# Substitutions in a minibinder against an HxlR-family regulator

The target is a bacterial transcriptional regulator of the HxlR family, and the binder is a helical miniprotein of 66 residues.

Target sequence: MQKETNAPGGEGGHGRMGGPATPCGREQASMRTSEERPGGACTLKTLGGREYYCTIELCLQVIGGKWKPIILWRLHMEGVRRFGELKRAMPNITQKMLTQQLRELEADGMVSRHVHPEVPPRVEYALTPLGESVIPILERMCGWGREFERRFAPDEDAVGF

Starting binder: MPSSEEIIKILEAAIKYVEEKIEEVEEKKKKAKGKEKEKYEEELDDLYDQDNYLWYALEDEKKKAQ

Predicted structure:
């Protein structure tokens, strides 16, 4: 009879996702069962050259960082975008960095890139179905961010009072 | 036929030129209004696409050189 968990993987500010001292706690689409036990300590996993102990780490490697969530969100809200339209929407990113971020998202199957063979070429990006599947997560992050902002922003009523 | 090293140098020079042009047109756009600003935005869209295309080509060529 065994346990599992490593599910108890969450500690640190996690809700269900963080977990215990071992980092293998996880929230999965599939059920956690006794067969799915992190062997006491989490086992290092690899996928396509990436190494991780829990799927939250994998998630962050795919969609984490300063720019990738913002890129995905803008493509969701605005639809197919030309590269320059994305650059103008994100003025603090350099062209080199934006290209690199998009290339990584494309390699992970999150966005599609279409090069129209004009002269000069026209480059457009769109979310893939996999990219769209992340949007509910980003919506939840946005909601959490609004609550955080409300909790710690200067209270205008306090000031106005 | 040019070597990968020669192709990389050509692509790097093209990127430098396009990015310098982008900076120049961005400054002109900041000062422009109305239809002139729209003209610079269209020019920038083309330059940004060229920049994106050239970076892909450069990275692809570097992969072939490995």
């Amino acid at each position: 009879m065994q346990k599992e968990t490593n599910a108890p993987g969450g500690e640190g500010g996690h809700g269900r996702m963080g977990g215990p001292a071992t980092p293998c706690g996880r929230e999965q689409a599939s059920m956690r069962t006794s067969e799915e036990r992190p062997g006491g300590a989490c086992t290092l996993k690899t996928l396509g050259g990436r190494e991780y102990y829990c799927t939250i780490e994998l998630c962050l490697q795919v969609i984490g960082g300063k720019w990738k969530p913002i890129i995905l969100w803008r493509l969701h809200m605005e639809g197919v975008r030309r590269f320059g339209e994305l650059k103008r929407a994100m003025p603090n990113i350099t062209q080199k960095m934006l290209t690199q971020q998009l290339r990584e998202l494309e390699a992970d199957g999150m966005v599609s890139r279409h090069v129209h063979p004009e002269v000069p070429p026209r480059v457009e990006y769109a979310l893939t179905p996999l990219g769209e599947s992340v949007i509910p997560i980003l919506e939840r992050m946005c909601g959490w961010g609004r609550e955080f902002e409300r909790r710690f922003a200067p209270d205008e009523d306090a000031v106005g009072f | 036929m040019p070597s990968s090293e020669e192709i990389i140098k050509i692509l790097e020079a093209a990127i430098k030129y396009v990015e310098e042009k982008i900076e120049e047109v961005e400054e002109k756009k900041k000062k422009a209004k109305g239809k002139e600003k729209e003209k610079y935005e269209e020019e920038l869209d083309d330059l940004y696409d060229q920049d994106n295309y050239l970076w892909y080509a450069l990275e692809d060529e570097k992969k072939k050189a490995q």

The site spans a helical stretch of the target, from Phe83 to Glu106, and neighbouring strands and loops. It is rich in basic residues, including Arg82, Arg88, Lys96, Arg103 and Arg113, with nonpolar surface at Phe83, Val115, Pro120, Pro121 and Val123. The binder meets it with its second helix.

Every structure and binding outcome here is computed, and none comes from an experiment. Each candidate is made from the parent, the best design so far, and compared with it.

## Asn52His

Binder Asn52 rests against target Phe83 and hydrogen-bonds to Thr99, Arg113 and Tyr125. Applied to this binder, Asn52His is predicted to be neutral for binding, so the parent stays.

Histidine keeps the bonds to Thr99 and Tyr125 and adds packing against both and against Val123. That may offset the lost bond to Arg113.

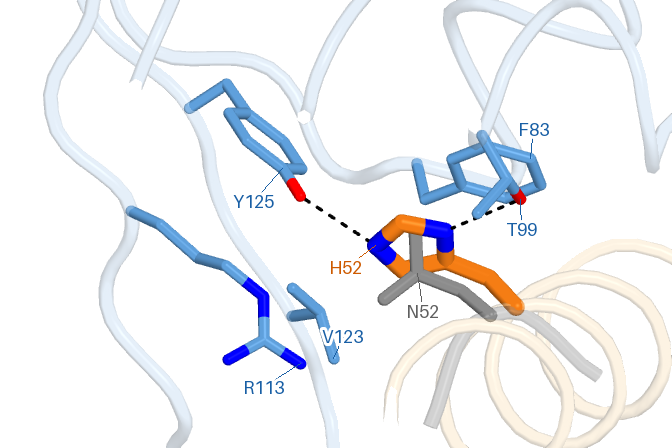
Asn52His among target Phe83, Thr99, Arg113 and Tyr125, with the old side chain gray, the new one orange and target residues blue. These views use one predicted model apiece and draw its polar contacts as dashes; the text follows the consensus of the predictions, so the two can differ.

## Glu41Asp

Binder Glu41 only grazes target Arg88. Scoring of Glu41Asp places its predicted binding above the parent's, and it becomes the new parent.

Asp41 packs against Arg88 and forms a salt bridge, while binder Asp49 gains a hydrogen bond to the backbone of target Gly84. The charge is unchanged, so the shorter side chain probably positions it better.

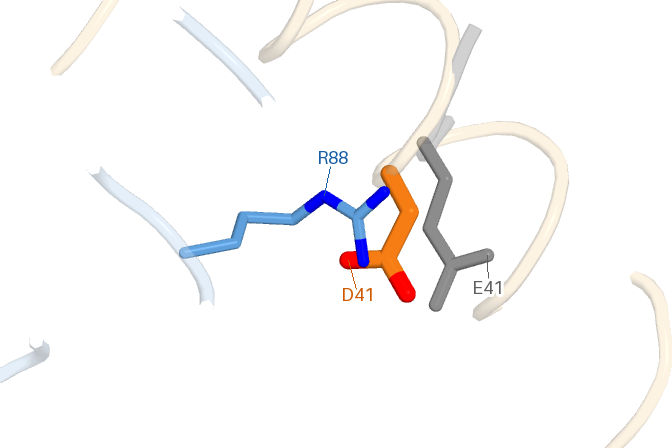
Glu41Asp beside target Arg88.

## Asp45Tyr/Asp49Leu/Trp55Glu/Tyr56Ile

Binder Asp45 pairs with target Arg88, and Asp49 holds Arg82 and the backbone of Gly84 and Val123. Trp55 lies against target Lys96, while Tyr56 meets Thr99, Arg103, Glu106 and Arg113. With these substitutions in place, the modelled binder appears to underperform the parent by far, and they are dropped.

No reliable bound arrangement emerges. Removing two aspartates that face arginines is a plausible cause, but the four changes cannot be separated.

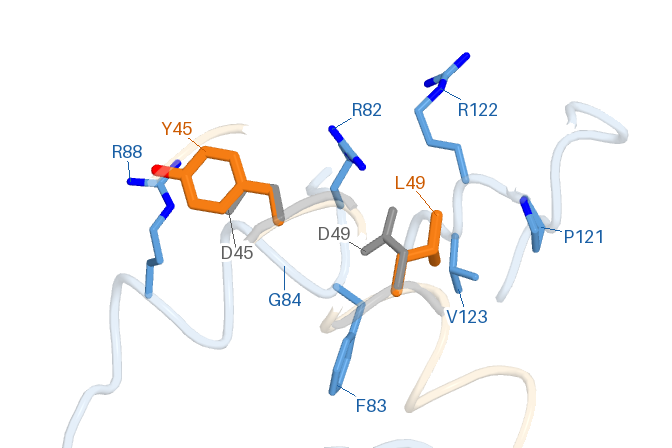
Asp45Tyr and Asp49Leu laid onto the parent's pose, near target Arg82, Gly84, Arg88 and Val123.

## Asp45His/Trp55Glu

Binder Asp45 bridges to target Arg88 but also lies near the like-charged Glu85, and Trp55 touches Lys96. After Asp45His/Trp55Glu, the binder is expected to bind far more loosely, so the parent is retained.

Glu55 gains a salt bridge to target Lys96, whereas His45 merely packs against Gly84 and Arg88. Binder Asp49 also loses its bond to Val123. New charge pairs apparently do not make up for what is removed.

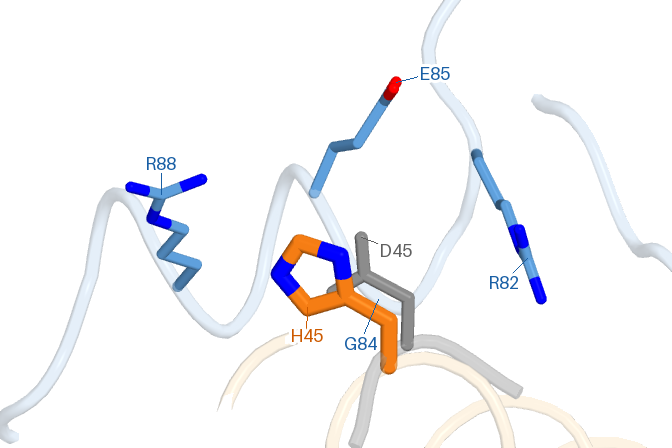
Asp45His near target Gly84, Glu85 and Arg88.

## Asn52His/Trp55Leu

Histidine again replaces binder Asn52, which bonds to target Thr99, Arg113 and Tyr125, and leucine replaces the tryptophan on Lys96. Applied together, the two are predicted to benefit binding, and both are carried forward.

His52 makes the same contacts as in its earlier appearance, and Leu55 reaches target Gln95 and Thr99 as well as Lys96. Since histidine alone is neutral in the starting binder, a better fit of leucine is a reasonable inference, though the pair may act jointly.

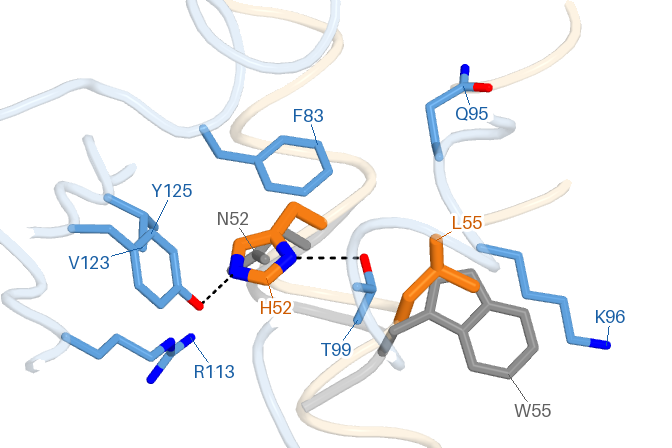
Asn52His/Trp55Leu with target Phe83, Gln95, Lys96, Thr99 and Tyr125.

## Asp41Gln/Leu55Thr

In the new parent, Asp41 touches target Arg88 and Leu55 covers Gln95, Lys96 and Thr99. Scoring of Asp41Gln/Leu55Thr places it below the parent in predicted binding, and it is set aside.

Gln41 still touches Arg88. Thr55 hydrogen-bonds to Lys96 but no longer reaches Gln95. The cost could lie in the missing charge, the smaller nonpolar surface, or both.

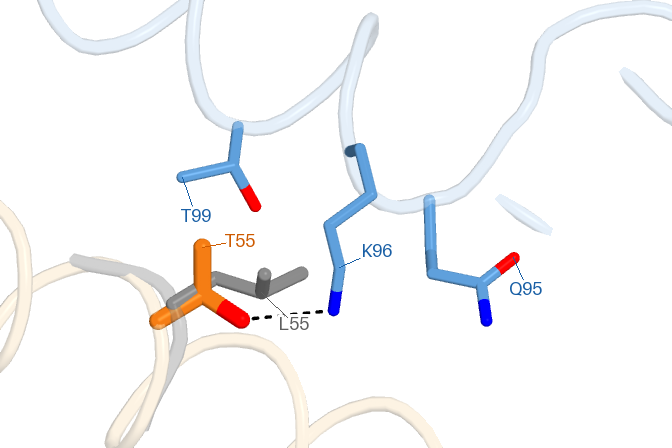
Leu55Thr beside target Gln95, Lys96 and Thr99.

## Asp41Gln/Asp45Tyr/Tyr53Leu/Leu55Gln

Binder Asp41 and Asp45 both face target Arg88, Tyr53 lies on Val115 and Pro121, and Leu55 sits by Gln95, Lys96 and Thr99. With all four replaced, the binder appears in the prediction to fall far short of the parent, which stays.

Much of the packing survives, and Tyr45 hydrogen-bonds to Arg88. However, that arginine loses its acidic partners and now has binder Lys29 nearby. Poorer charge matching may contribute, as may the polar residue at position 55.

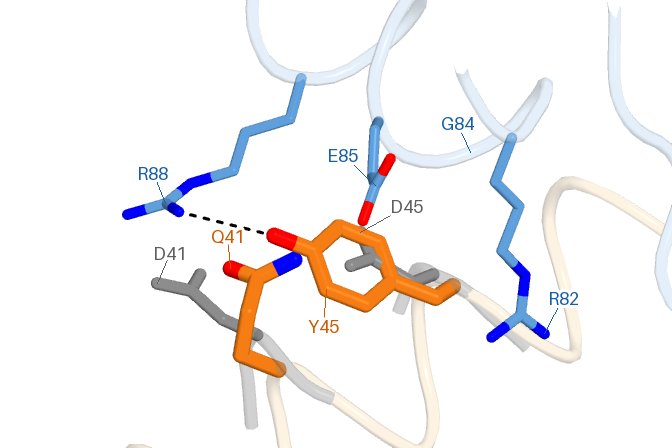
Asp45Tyr and Asp41Gln near target Gly84, Glu85 and Arg88.

## Asp45Gln/Tyr56Glu

Binder Asp45 forms a salt bridge with target Arg88, while Tyr56 lies against Arg103 and Arg113 and hydrogen-bonds to Glu106. After this pair of substitutions, the binder is predicted to bind more loosely, and neither is kept.

Glu56 forms salt bridges with Arg103 and Arg113, and Gln45 hydrogen-bonds to Arg88. The aromatic packing and the charge given up seem, together, to be worth more than these replacements.

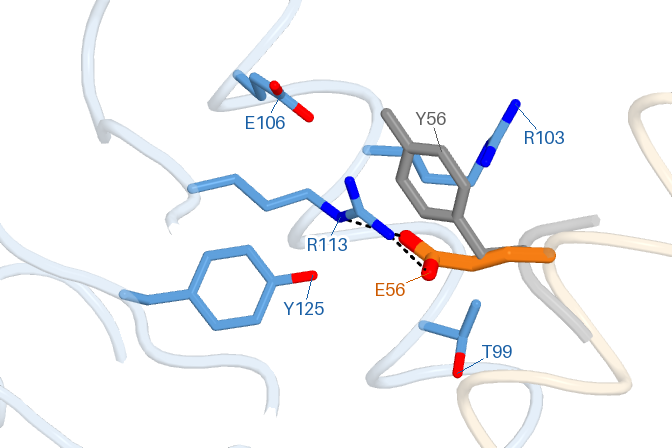
Tyr56Glu among target Arg103, Glu106, Arg113 and Tyr125.

## Tyr56Trp

Here binder Tyr56, against target Arg103, Glu106 and Arg113, is exchanged for a larger aromatic residue. Applied alone, Tyr56Trp is predicted to be neutral for binding, and the parent keeps its tyrosine.

Tryptophan retains those neighbours and reaches target Leu102, but loses the hydrogen bond to Glu106. The two effects may roughly cancel.

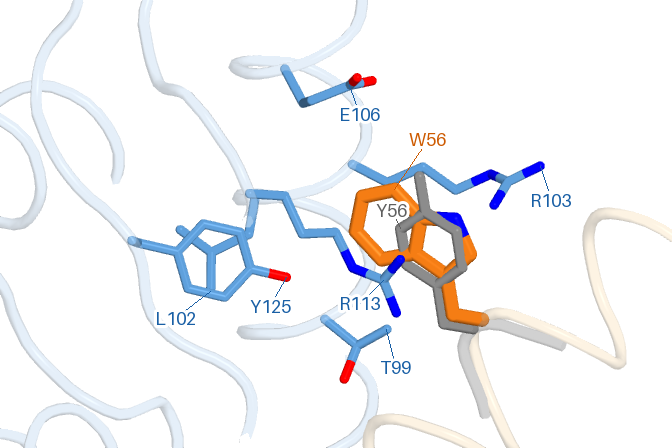
Tyr56Trp with target Leu102, Arg103, Glu106 and Arg113.

## Asp49Trp/Glu59Asp

Binder Asp49 links target Arg82 with the backbone of Gly84 and Val123, and Glu59 leans on Arg103. Scoring of Asp49Trp/Glu59Asp puts its computed binding far below the parent's, so it is discarded.

The bound position is too uncertain to read contacts from. A bulky indole cannot reproduce a carboxylate's interactions, which makes position 49 the likelier cause, although it is not isolated here.

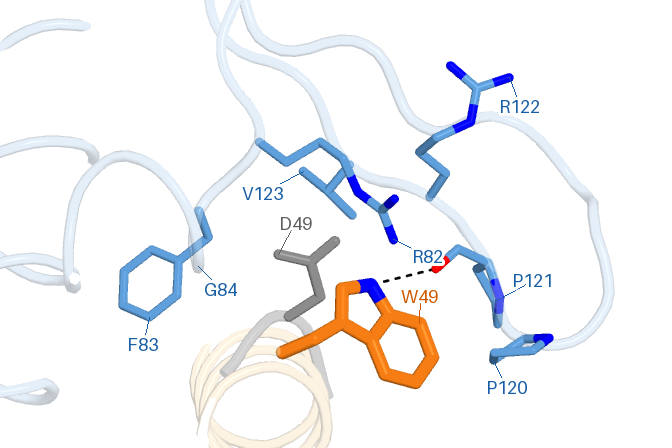
Asp49Trp near target Arg82, Gly84 and Val123.

## Gln50Trp/His52Trp/Tyr56Asp/Asp60Trp

Binder Gln50 touches target Pro120, and His52 nestles among Phe83, Thr99, Val123 and Tyr125. Tyr56 packs against Arg103, with which Asp60 forms a salt bridge. With these substitutions in place, the modelled binder appears much weaker than the parent, which is retained.

Trp52 lacks histidine's hydrogen bonds, Trp60 finds no lasting partner, and Asp56 trades ring packing for a salt bridge to target Arg113. Binder Leu55 also loses Gln95 and Thr99, suggesting that the helix sits less snugly.

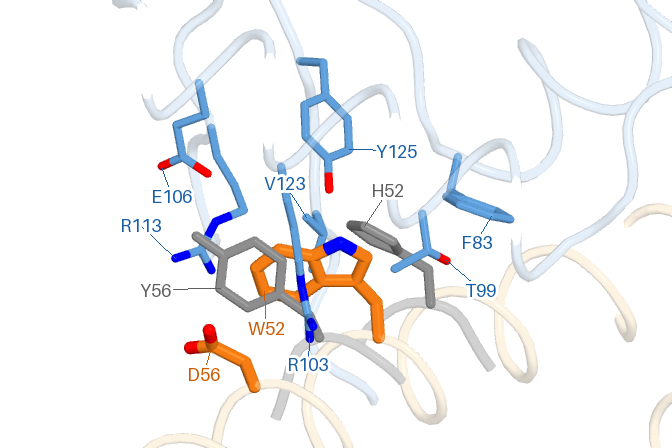
His52Trp and Tyr56Asp among target Phe83, Thr99, Arg103, Arg113 and Tyr125.

## Tyr48Phe

Binder Tyr48 lies against target Phe83, Gly84, Lys87 and Gln95. After Tyr48Phe, the binder is expected to bind about as before, and the parent is unchanged.

Phenylalanine touches the same residues, which suggests that the ring does the work and the hydroxyl adds little.

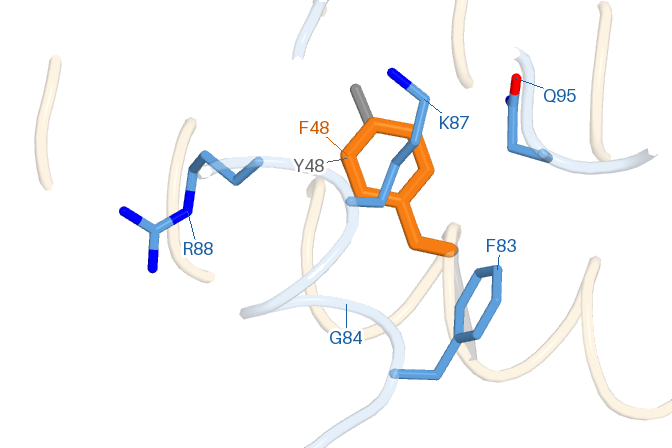
Tyr48Phe against target Phe83, Gly84, Lys87 and Gln95.

## Asp41Tyr/Asp46Trp/Tyr48Gln/Tyr56Trp

Binder Asp41 touches target Arg88 and Asp46 pairs with Arg82, while Tyr48 and Tyr56 pack around Phe83 and Arg103 respectively. Applied to this binder, the combination is predicted to be strongly detrimental and is not adopted.

Trp46 touches target Pro120 in place of the salt bridge, Gln48 loses Gly84, and Tyr41 stays on Arg88. Tyr56Trp is neutral alone, so the loss probably stems from removing the two acids, the ring at position 48, or both.

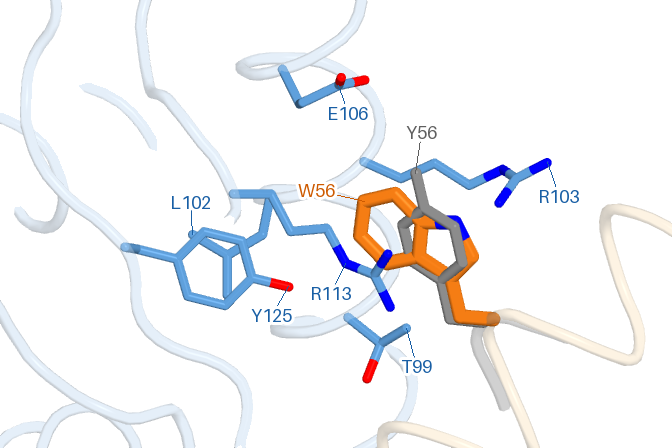
Tyr56Trp in this combination, with target Leu102, Arg103, Glu106, Arg113 and Tyr125.

## Asp49Glu

Binder Asp49, which engages target Arg82 and the backbone of Gly84 and Val123, is lengthened by one methylene group. Scoring of Asp49Glu places it far below the parent in predicted binding, so aspartate stays.

Glu49 keeps the salt bridge but loses both backbone hydrogen bonds, and binder Asp46 loses its own bridge to Arg82. Backbone groups have little freedom to follow a displaced carboxylate, so this position appears to need exact reach as well as charge.

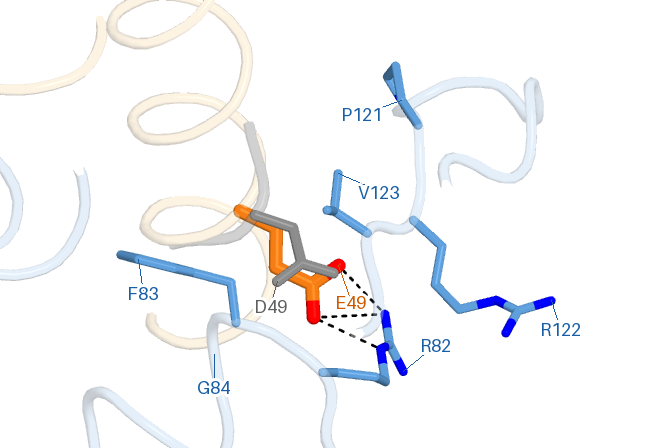
Asp49Glu beside target Arg82, Gly84 and Val123.

## Tyr48Leu/Asp49Arg

Binder Tyr48 covers target Phe83, Gly84, Lys87 and Gln95, next to the bonds that Asp49 makes with Arg82 and the backbone. After Tyr48Leu/Asp49Arg, the binder is predicted to bind far more loosely, and the candidate is dropped.

Arg49 turns to target Glu118, Pro120 and Arg122, while Leu48 loses Phe83 and Lys87. A new salt bridge to Glu118 apparently cannot replace the original bonds and ring packing.

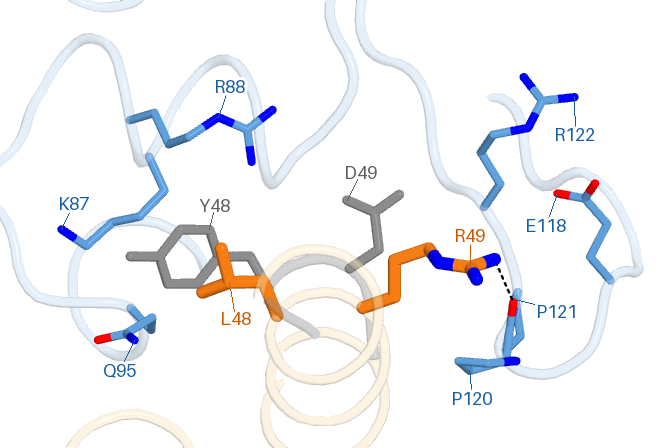
Tyr48Leu/Asp49Arg with target Lys87, Gln95, Glu118, Pro120 and Arg122.

## Glu27Ala/Gln50Glu/Tyr56Trp/Lys63Ile

Binder Glu27, on the first helix, has no stable target contact. Gln50 touches target Pro120, Tyr56 lies against Arg103, Glu106 and Arg113, and Lys63 sits near the like-charged Arg103. With these substitutions in place, the modelled binder appears to outbind the parent, and all four are kept.

Ala27 still makes no stable contact, Glu50 stays on Pro120, Trp56 adds Leu102, and Ile63 only brushes Arg103. Tyr56Trp is neutral alone, so relief of repulsion at Arg103 is a plausible contributor, but no single substitution can be credited.

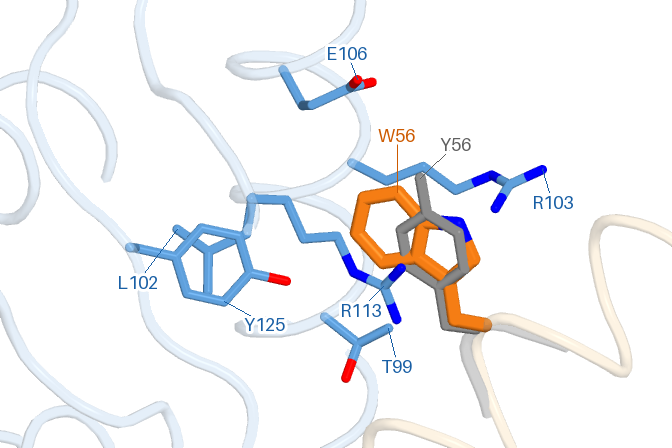
Tyr56Trp in this candidate, among target Leu102, Arg103, Glu106 and Arg113.

## The resulting design

The best design carries Glu27Ala/Glu41Asp/Gln50Glu/Asn52His/Trp55Leu/Tyr56Trp/Lys63Ile. It is predicted to bind far better than the starting binder, and its interface is modelled with confidence.

Final binder: MPSSEEIIKILEAAIKYVEEKIEEVEAKKKKAKGKEKEKYDEELDDLYDEDHYLLWALEDEKIKAQ

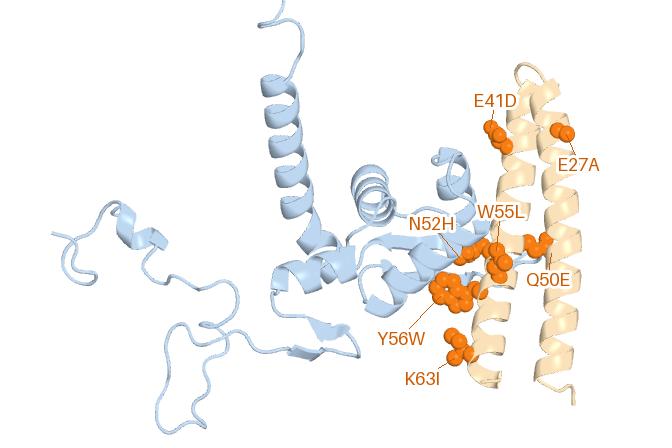
The final complex, with the target pale blue, the binder pale orange and side chains that differ from the start as orange spheres.

## What this target wants from a binder

The predictions favor a helix that presents well-placed acids to the target's arginines. Binder Asp49 is the clearest case: it engages Arg82 and the target backbone together, and even glutamate is a poor substitute. Asp41 and Asp45 face target Arg88, Asp46 faces Arg82, and Asp60 faces Arg103. Every candidate that removes one of these charges fares worse, though always alongside other changes.

Between the acids, the predictions favor close packing. Binder position 48 accepts tyrosine or phenylalanine against target Phe83, and position 52 accepts histidine or asparagine bonded to Thr99 and Tyr125. Tyr53 covers target Val115 and Pro121, leucine suits position 55 beside Lys96, and tyrosine or tryptophan fits position 56 between Arg103 and Arg113. An uncharged residue at position 63 may also help.

The predictions argue against changing Asp49, replacing the interface acids with bulky residues and, less certainly, exchanging the packing residues at positions 48, 55 and 56 for smaller polar ones. Extra salt bridges do not rescue candidates that give up established hydrogen bonds and packing.